User: What does the starting design look like, and how does it sit? It is a 66-residue minibinder against a PsbP C-terminal domain-containing protein from Methanothermobacter.

Target: MVLVVSVSGCTSEDAGSENQTKTFTGNNVSFEYPSDWVTANSLANDTVAAVGDPSSVDSSGLAQVSVVIQSKDLKGNLYDMYRANYEALFTNSSYRRVSETNTTIGSYQAIENLYIITDSGIQKKQRAIWIENNGRVYVILCTAPADKFDAESRNFDLIVRTLRFL

Starting design: MLLDILIAFLTHIKFVDDEIGEDELEELLRKALRKFFNNDDADEEEIERLAEEYKEDYLRRQRARQ

A model of the two together, with the target as the first chain:
């Protein structure tokens, strides 16, 4: 009787927070992601992988914290595709550029765009990482509410640093 | 190029059977596309075409996960 109440009080919440990971493999990519996240299906076109935090699902059934990977054939060069995408995106005043960075993810050269989306007074932040591999463009899109984005970055970094092309 | 425009708002999570009704999916897609095109230049025919394309792509992926 003594410890049953303590267990029902979720006392293992902090002790049971294992940093275990799960592995996604499919559609020419693999990566590790948090064990308490789930695979998902994104509404975005050309999605090769989607994972998200089920505790972030809102009343409409959409995960607010997620990572989605899209891929398309490379047409021309990576930067031209990247630039065309963001020139189109930022014509919409709901989207505000924060930064653009050339970077390296493992051995892969990458271009990163960070921006804020305002929807009905609610802000989300997205980190989009563009990589070319084997004639294709891959975009890893990390999303969270703006006020949770920094805290979620450890989960985004897990996915990004373990990403491999198969 | 709309590679990353809809992803942030539209990740759909199903814990049990990973399915969404086609009517609900279509409604979500139209709302997202209209919000994205947010201007006088919105062409309802283009929105309907894109919504159908995205819907077919989504349903294909949903079935492959079963």
């Amino acid at each position: 009787m003594v410890l049953v109440v303590s267990v029902s009080g979720c006392t293992s919440e902090d002790a049971g927070s294992e940093n275990q990971t799960k592995t996604f493999t499919g559609n020419n990519v693999s990566f590790e992601y948090p064990s308490d996240w789930v695979t998902a299906n994104s509404l975005a076109n050309d999605t090769v992988a989607a994972v998200g935090d089920p505790s972030s699902v809102d009343s409409s059934g959409l995960a607010q914290v997620s990572v989605v990977i899209q891929s398309k054939d490379l047409k021309g060069n990576l930067y031209d595709m990247y630039r065309a995408n963001y020139e189109a995106l930022f014509t919409n005043s709901s989207y505000r550029r924060v930064s653009e960075t050339n970077t390296t993810i493992g051995s892969y050269q990458a271009i990163e765009n960070l921006y804020i989306i305002t929807d009905s007074g609610i802000q989300k932040k997205q980190r989009a990482i563009w990589i070319e591999n084997n004639g294709r463009v891959y975009v890893i899109l990390c999303t969270a509410p703006a006020d949770k984005f920094d805290a979620e970055s450890r989960n985004f970094d897990l996915i990004v640093r373990t990403l491999r092309f198969l | 190029m709309l590679l990353d425009i809809l992803i942030a708002f539209l990740t759909h999570i199903k814990f049990v059977d990973d399915e969404i009704g086609e009517d609900e999916l279509e409604e979500l897609l139209r709302k997202a596309l209209r919000k994205f095109f947010n201007n006088d230049d919105a062409d309802e025919e283009e929105i309907e075409r894109l919504a159908e394309e995205y819907k077919e792509d989504y349903l294909r992926r949903q079935r492959a996960r079963q």

Model: The binder's opening loop reaches target Lys72 and Asn85, then leads into a short strand whose Ile13 and Phe15 rest on target Val38, Ala40 and Val57. Its first helix meets target Leu43, Leu89 and Asp119, and its second follows the target from Ala40 to Thr47. All structures and binding outcomes here are computed predictions, not measurements.

User: What does His12Gln/Ala32Lys/Arg61Gln do to the binder?

Model: It scores far above the start and becomes the reference. The pose shifts: loop residue Gln12 gains a backbone hydrogen bond with target Leu43, Lys32 in the first helix reaches that leucine, and binder Ile7 settles against target Lys72 and Trp130. In the second helix, Gln61 keeps arginine's bond to the target's Ser42 backbone but drops those to Asn41 and Ala44. The improved fit may matter more than any single swap.

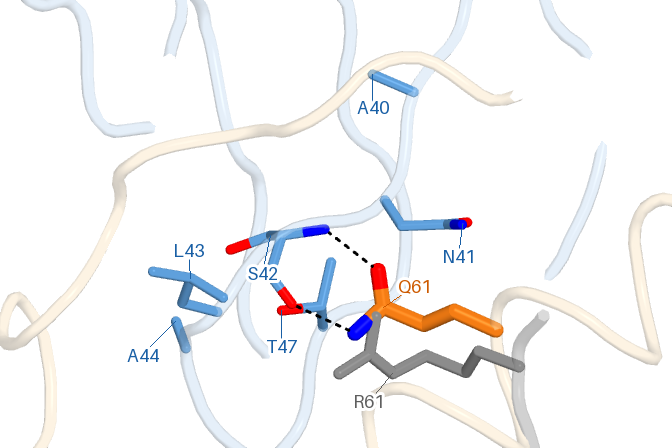
Arg61Gln near target Asn41, Ser42 and Thr47, with the old side chain gray, the new one orange and target residues blue. Each close-up shows one of several predicted models, with close polar atoms joined by dashes; a bond that most other predictions lack is treated as absent in the text.

User: What about Asp4Ser/Ile5Gln/Arg65Asn?

Model: The modelled interaction gets stronger, so these swaps carry forward too. Positions 4 and 5, previously marginal, now make backbone hydrogen bonds to target Asn45 and Lys72 respectively. Near the end of the second helix, Asn65 trades arginine's bonds with target Thr39 for bonds with Asn41 and the Ala40 backbone. Its short amide plausibly suits that polar edge.

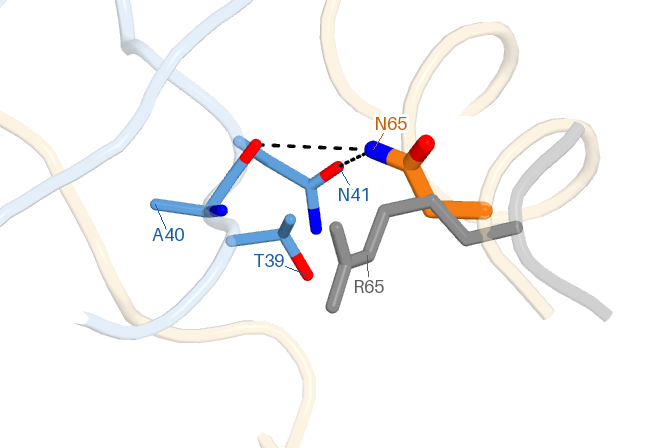
Arg65Asn beside target Thr39, Ala40 and Asn41.

User: And Ile7Gln/Lys35Leu/Gln61Leu?

Model: This design scores far below the reference, and its placement is unreliable. Ile7 had nestled against target Trp130 and Val139, Lys35 had paired with target Asp119, and Gln61 had bonded to target Ser42. Putting a polar amide into that greasy pocket is a likely cost, though the other swaps may contribute.

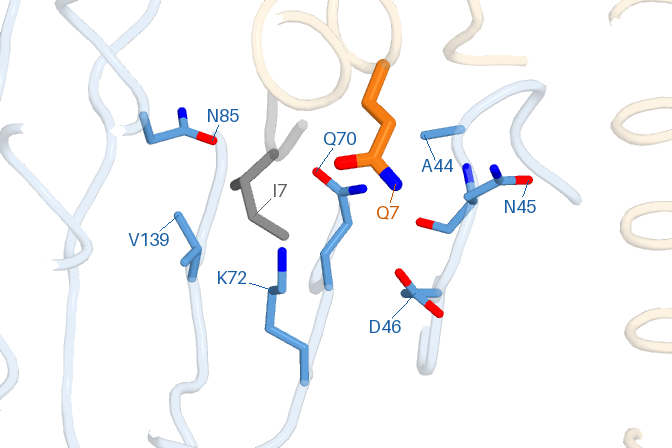
Ile7Gln laid onto the earlier design's pose, near target Gln70, Lys72 and Val139.

User: How does Leu10Gly/Lys14Arg/Asp57Glu/Gln62Glu fare?

Model: It is expected to be a much weaker binder. Gly10 loses leucine's contact with target Leu43 and its backbone bond with Ala44, while Glu57 loses the bond to target Asp46. Arg14 adds contact with target Leu62, and Glu62 stays peripheral. Glycine probably loosens a loop that needs anchoring.

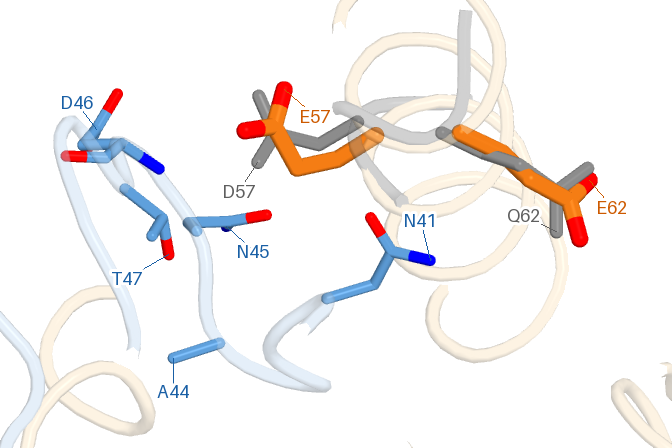
Asp57Glu/Gln62Glu beside target Asn41, Asn45 and Asp46.

User: What happens with Gln5His/Phe15Val/Gln62Met/Asn65Glu?

Model: The modelled interaction gets much weaker. Phe15 had spread across target Val38, Gly52, Asp53, Pro54, Val57 and Ala63. The smaller valine covers only the valines of that patch, although it adds a backbone bond with target Gly61. Glu65 also loses asparagine's hydrogen bonds, while positions 5 and 62 behave as before.

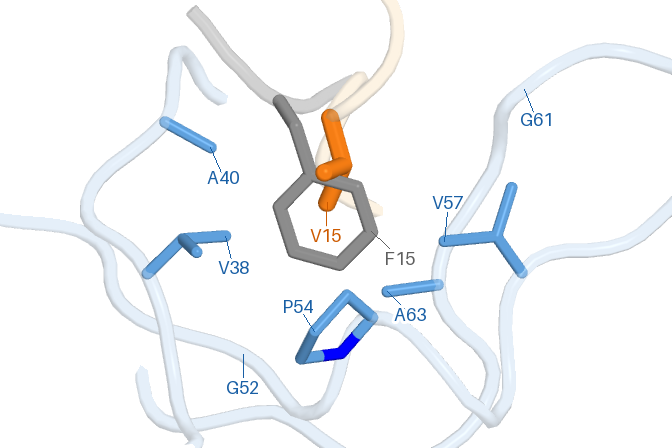
Phe15Val among target Val38, Pro54, Val57 and Gly61.

User: And Ile13Gln/Phe15Asn/Gln62Glu?

Model: These swaps are expected to hurt badly, and no dependable pose emerges. Ile13 had lain against target Ala40, Ser42, Ala63 and Ser66, next to the Phe15 patch. Making both strand anchors polar likely sacrifices their hydrophobic burial. Position 62 had only grazed the target.

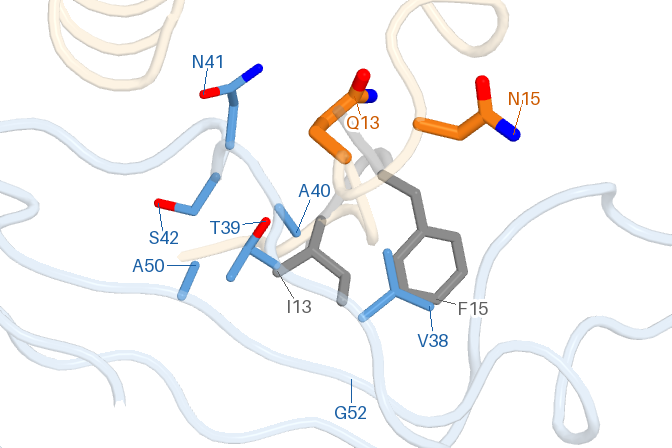
Ile13Gln/Phe15Asn laid onto the earlier design's pose, near target Val38, Ala40 and Ser42.

User: What comes of Gln12Met/Lys14Ser/Gln61Asn?

Model: It scores far below the reference, with the binder's position uncertain. Gln12 and Lys14 had paired backbones with target Leu43 and Asn41, and Gln61 had reached target Ser42. The new residues could in principle keep the backbone pairing, so the contacts leave the cause open.

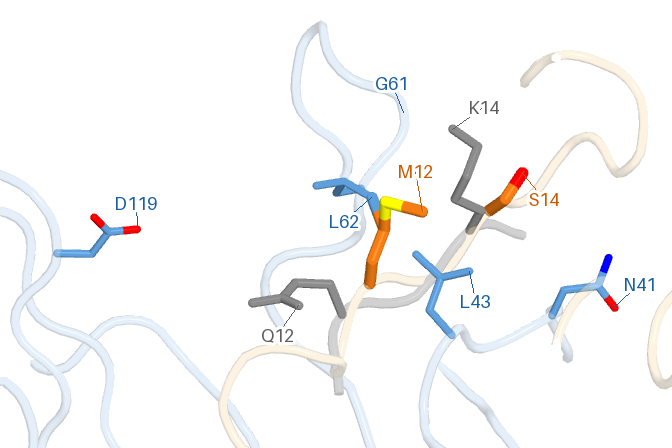
Gln12Met/Lys14Ser near target Asn41, Leu43 and Leu62.

User: How about Ser4Val/Leu29Asn/Tyr54Phe?

Model: A much weaker binder is expected, and it has no trustworthy placement. Ser4 had bonded to target Asn45, while helix residues Leu29 and Tyr54 had leaned on target Leu43 and Ala44/Asn45 respectively. Asparagine seems a poor partner for a leucine, but the swaps cannot be separated.

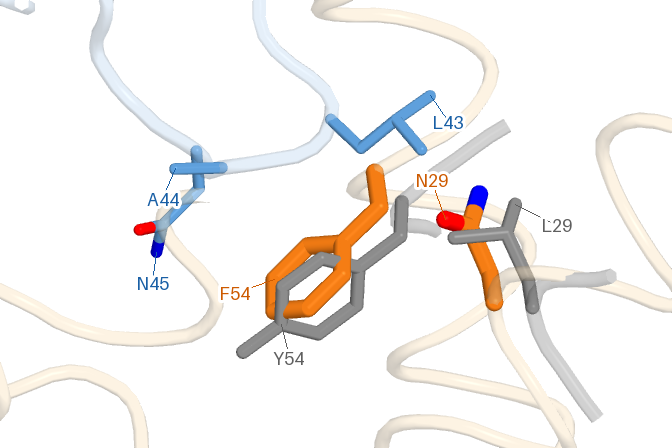
Tyr54Phe/Leu29Asn beside target Leu43, Ala44 and Asn45.

User: What does Met1Asp/Ala8Thr/Phe36His do?

Model: The modelled interaction becomes far weaker. Asp1 gives up methionine's contact with target Ala84 and Asn85, Thr8 loses a backbone bond to target Gln70, and binder residues 4 and 5 lose theirs too. His36 still bonds to target Asn92 and now touches Tyr95. The opening loop appears to lose its grip, perhaps because branched threonine fits poorly.

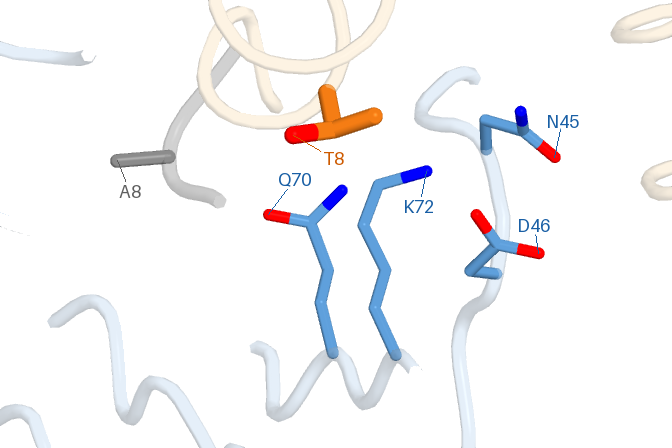
Ala8Thr near target Gln70 and Lys72, with the old binder laid onto the new pose.

User: And Ile7Phe/Phe9Ala/Lys14Arg/Lys35Glu?

Model: This one scores above the reference and replaces it. Phe7 keeps isoleucine's contacts and adds target Ser71 and Val137, suggesting that the ring fills the pocket better. Arg14 reaches target Leu62, and binder Ala8 gains a backbone bond to target Tyr95. There are apparent costs: Ala9 leaves target Leu89, and Glu35 trades a salt bridge with target Asp119 for a like-charge pairing, while still bonding to Ser120. That bridge therefore looks dispensable.

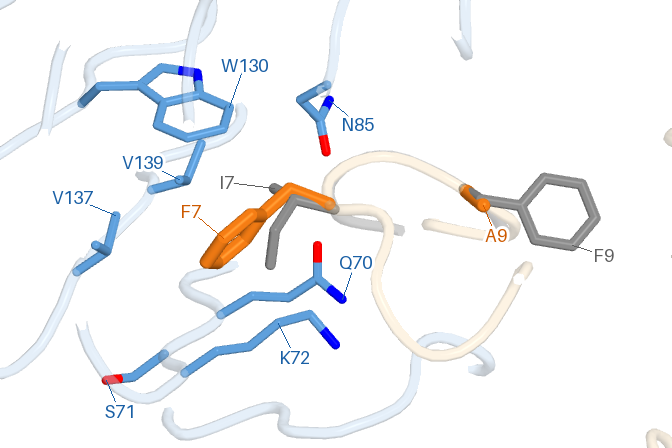
Ile7Phe/Phe9Ala near target Lys72, Trp130, Val137 and Val139.

User: What about Leu6Ile/Gln12Ser/Arg60Lys?

Model: It is expected to hurt considerably. In the current reference, Gln12 hydrogen-bonds to target Asp119. Serine keeps the backbone pairing with target Leu43 but loses that bond, probably for lack of reach. Ile6 only skims target Asn85, where leucine had rested, and position 60 had little contact to lose.

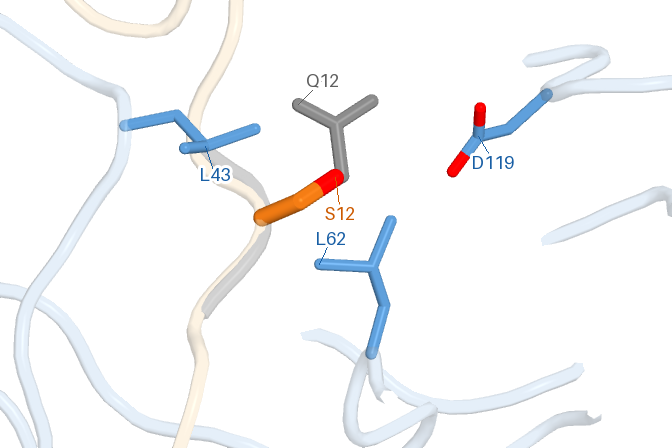
Gln12Ser among target Leu43, Leu62 and Asp119.

User: How does Leu6Tyr/Leu33Met/Gln62Lys fare?

Model: It scores about level with the reference, which stays. Tyr6 exchanges contact with target Asn85 for Ala88 and Leu89 on the same helix, seemingly an even trade. Position 33 remains off the interface, and position 62 still just brushes target Asn41.

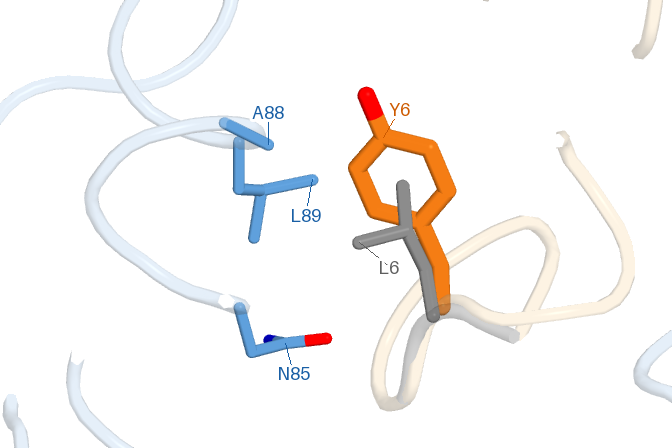
Leu6Tyr beside target Asn85, Ala88 and Leu89.

User: And Val16Gln/Asn38His/Gln61Met?

Model: The modelled interaction is essentially unchanged, so these swaps are not kept. In the binder's loops, Gln16 adds hydrogen bonds to target Thr39 and Ala40, and His38 adds one to target Asn92. Met61 loses the bond to target Ser42. Gains and losses may cancel, but that bond is apparently not essential.

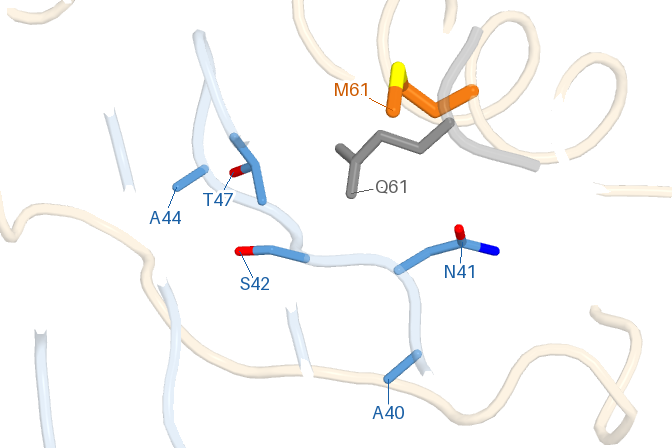
Gln61Met near target Asn41, Ser42 and Thr47.

User: What happens with Arg14Ile/Phe15Tyr/Asn38Leu?

Model: The design scores far below the reference. Tyr15 gains a backbone bond with target Gly61 but loses contact with Ala40, Gly52, Asp53 and Ala63, as if its hydroxyl keeps the ring from seating. Ile14 retains its backbone pairing while shifting from target Leu62 to Leu43. Leu38 makes no lasting contact.

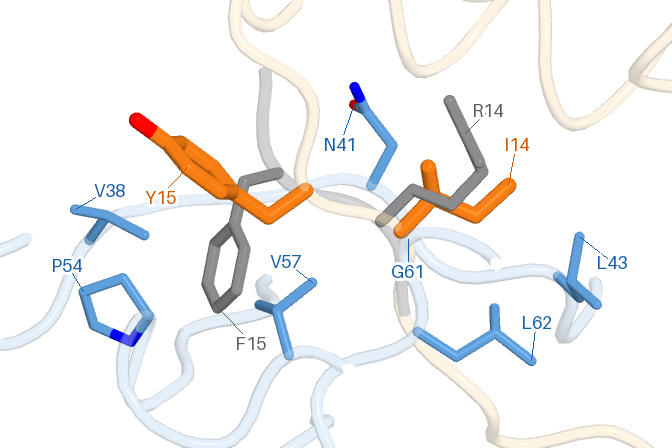
Phe15Tyr/Arg14Ile near target Val38, Leu43, Pro54, Val57 and Leu62.

User: How about Leu6Gln/Leu10His/Thr11Lys?

Model: This is expected to be a far weaker binder, and its pose is in doubt. The leucines had rested on target Asn85 and Leu43, and Thr11 had bonded to target Gln126. Losing both greasy side chains while adding a long, charged one could unsettle the whole loop.

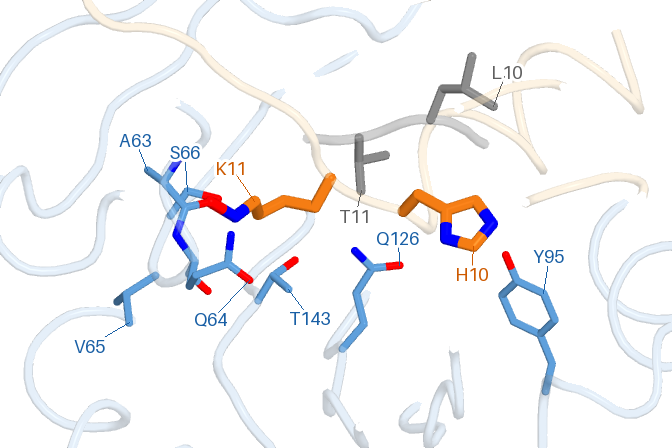
Thr11Lys/Leu10His near target Ser66, Tyr95, Gln126 and Thr143.

User: What does Glu35Met/Asn38Ala/Asn65Asp do?

Model: The modelled interaction gets much weaker. Met35 removes the like-charge pairing with target Asp119, but both it and binder Lys32 lose hydrogen bonds to target Ser120. Asp65 loses the bonds to target Ala40 and Asn41, plausibly because it lacks asparagine's hydrogen-donating amide. Position 38 had been marginal.

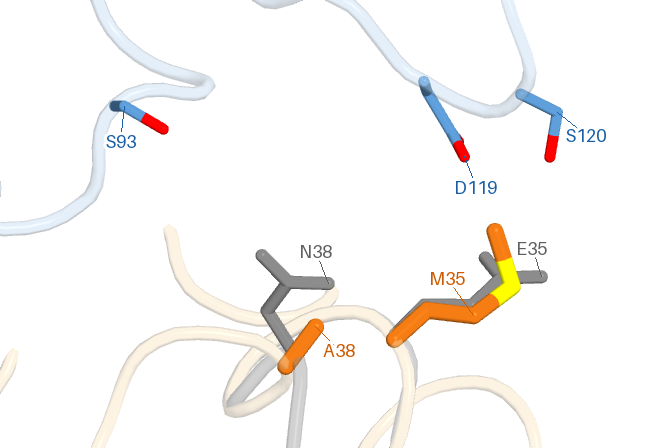
Glu35Met/Asn38Ala beside target Ser93, Asp119 and Ser120.

User: And Leu6Tyr/Ala8Gly/Tyr58Phe?

Model: It scores below the reference. Tyr6 again meets target Ala88 and Leu89, and Phe58 keeps tyrosine's contacts with target Asn41, Ser42 and Leu43. Gly8 still bonds to target Gln70 but no longer to Tyr95. Since Tyr6 was tolerated earlier, glycine's flexibility or the missing hydroxyl at 58 is the likelier cost.

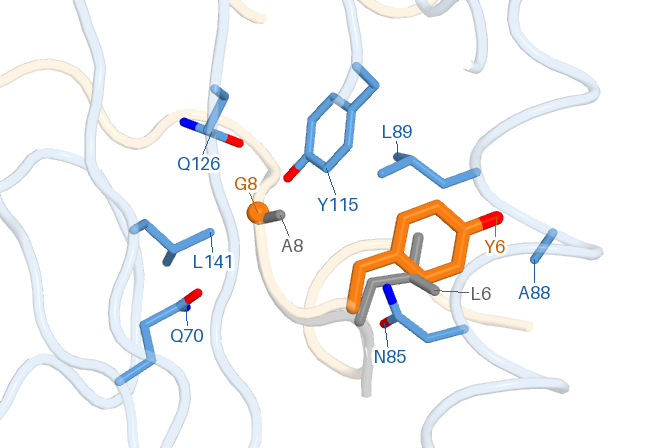
Ala8Gly/Leu6Tyr near target Gln70, Ala88 and Leu89.

User: What about Ile13Leu/Phe15Tyr/Glu35Asp?

Model: These swaps are expected to hurt greatly. Tyr15 again covers less of its patch, despite a bond to the target's Asp53 backbone. Leu13 shifts toward target Ala50 and Val68, and the shorter Asp35 no longer reaches target Ser120. Tyr15's recurring loss of contact makes it a suspect.

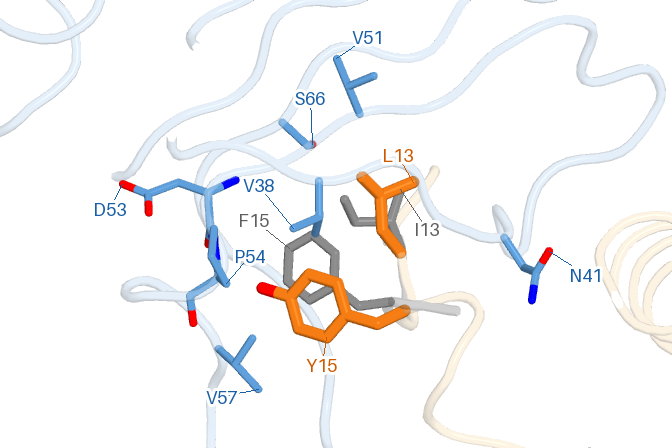
Ile13Leu/Phe15Tyr near target Val38, Asp53, Pro54, Val57 and Ser66.

User: Which design comes out best, and what does this target want?

Model: The best combines His12Gln/Ala32Lys/Arg61Gln, Asp4Ser/Ile5Gln/Arg65Asn and Ile7Phe/Phe9Ala/Lys14Arg/Lys35Glu. It scores far above the start, with a confidently predicted interface.

Final design: MLLSQLFAALTQIRFVDDEIGEDELEELLRKKLREFFNNDDADEEEIERLAEEYKEDYLRQQRANQ

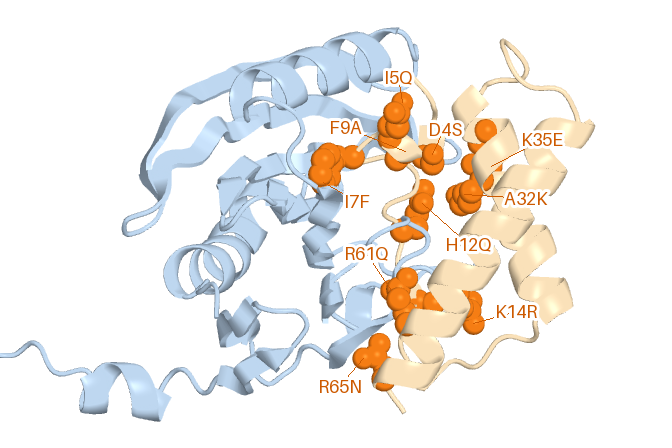
The final complex, with the target pale blue, the binder pale orange and side chains that differ from the start as orange spheres.

Because swaps came in groups, each position's role is an inference. The predictions favor hydrophobic anchors along the binder's loop and strand: Phe7 in the target's Trp130/Val137/Val139 pocket, Leu10 against target Leu43, Ile13 over target Ala40 and Ala63, and Phe15 on the target's Val38/Pro54/Val57 patch.

Around these, they favor backbone pairing with the target's Asn41 to Ala44 stretch, a small alanine at binder position 8, and polar side chains of suitable reach: Gln12 for target Asp119, a long one at 35 for target Ser120, and Asn65 for target Ala40 and Asn41. Binder positions 33 and 62 look more permissive. The predictions disfavor polar replacements for the anchors, glycine at 8 or 10, an acid at 65, and valine, asparagine or even tyrosine in place of Phe15.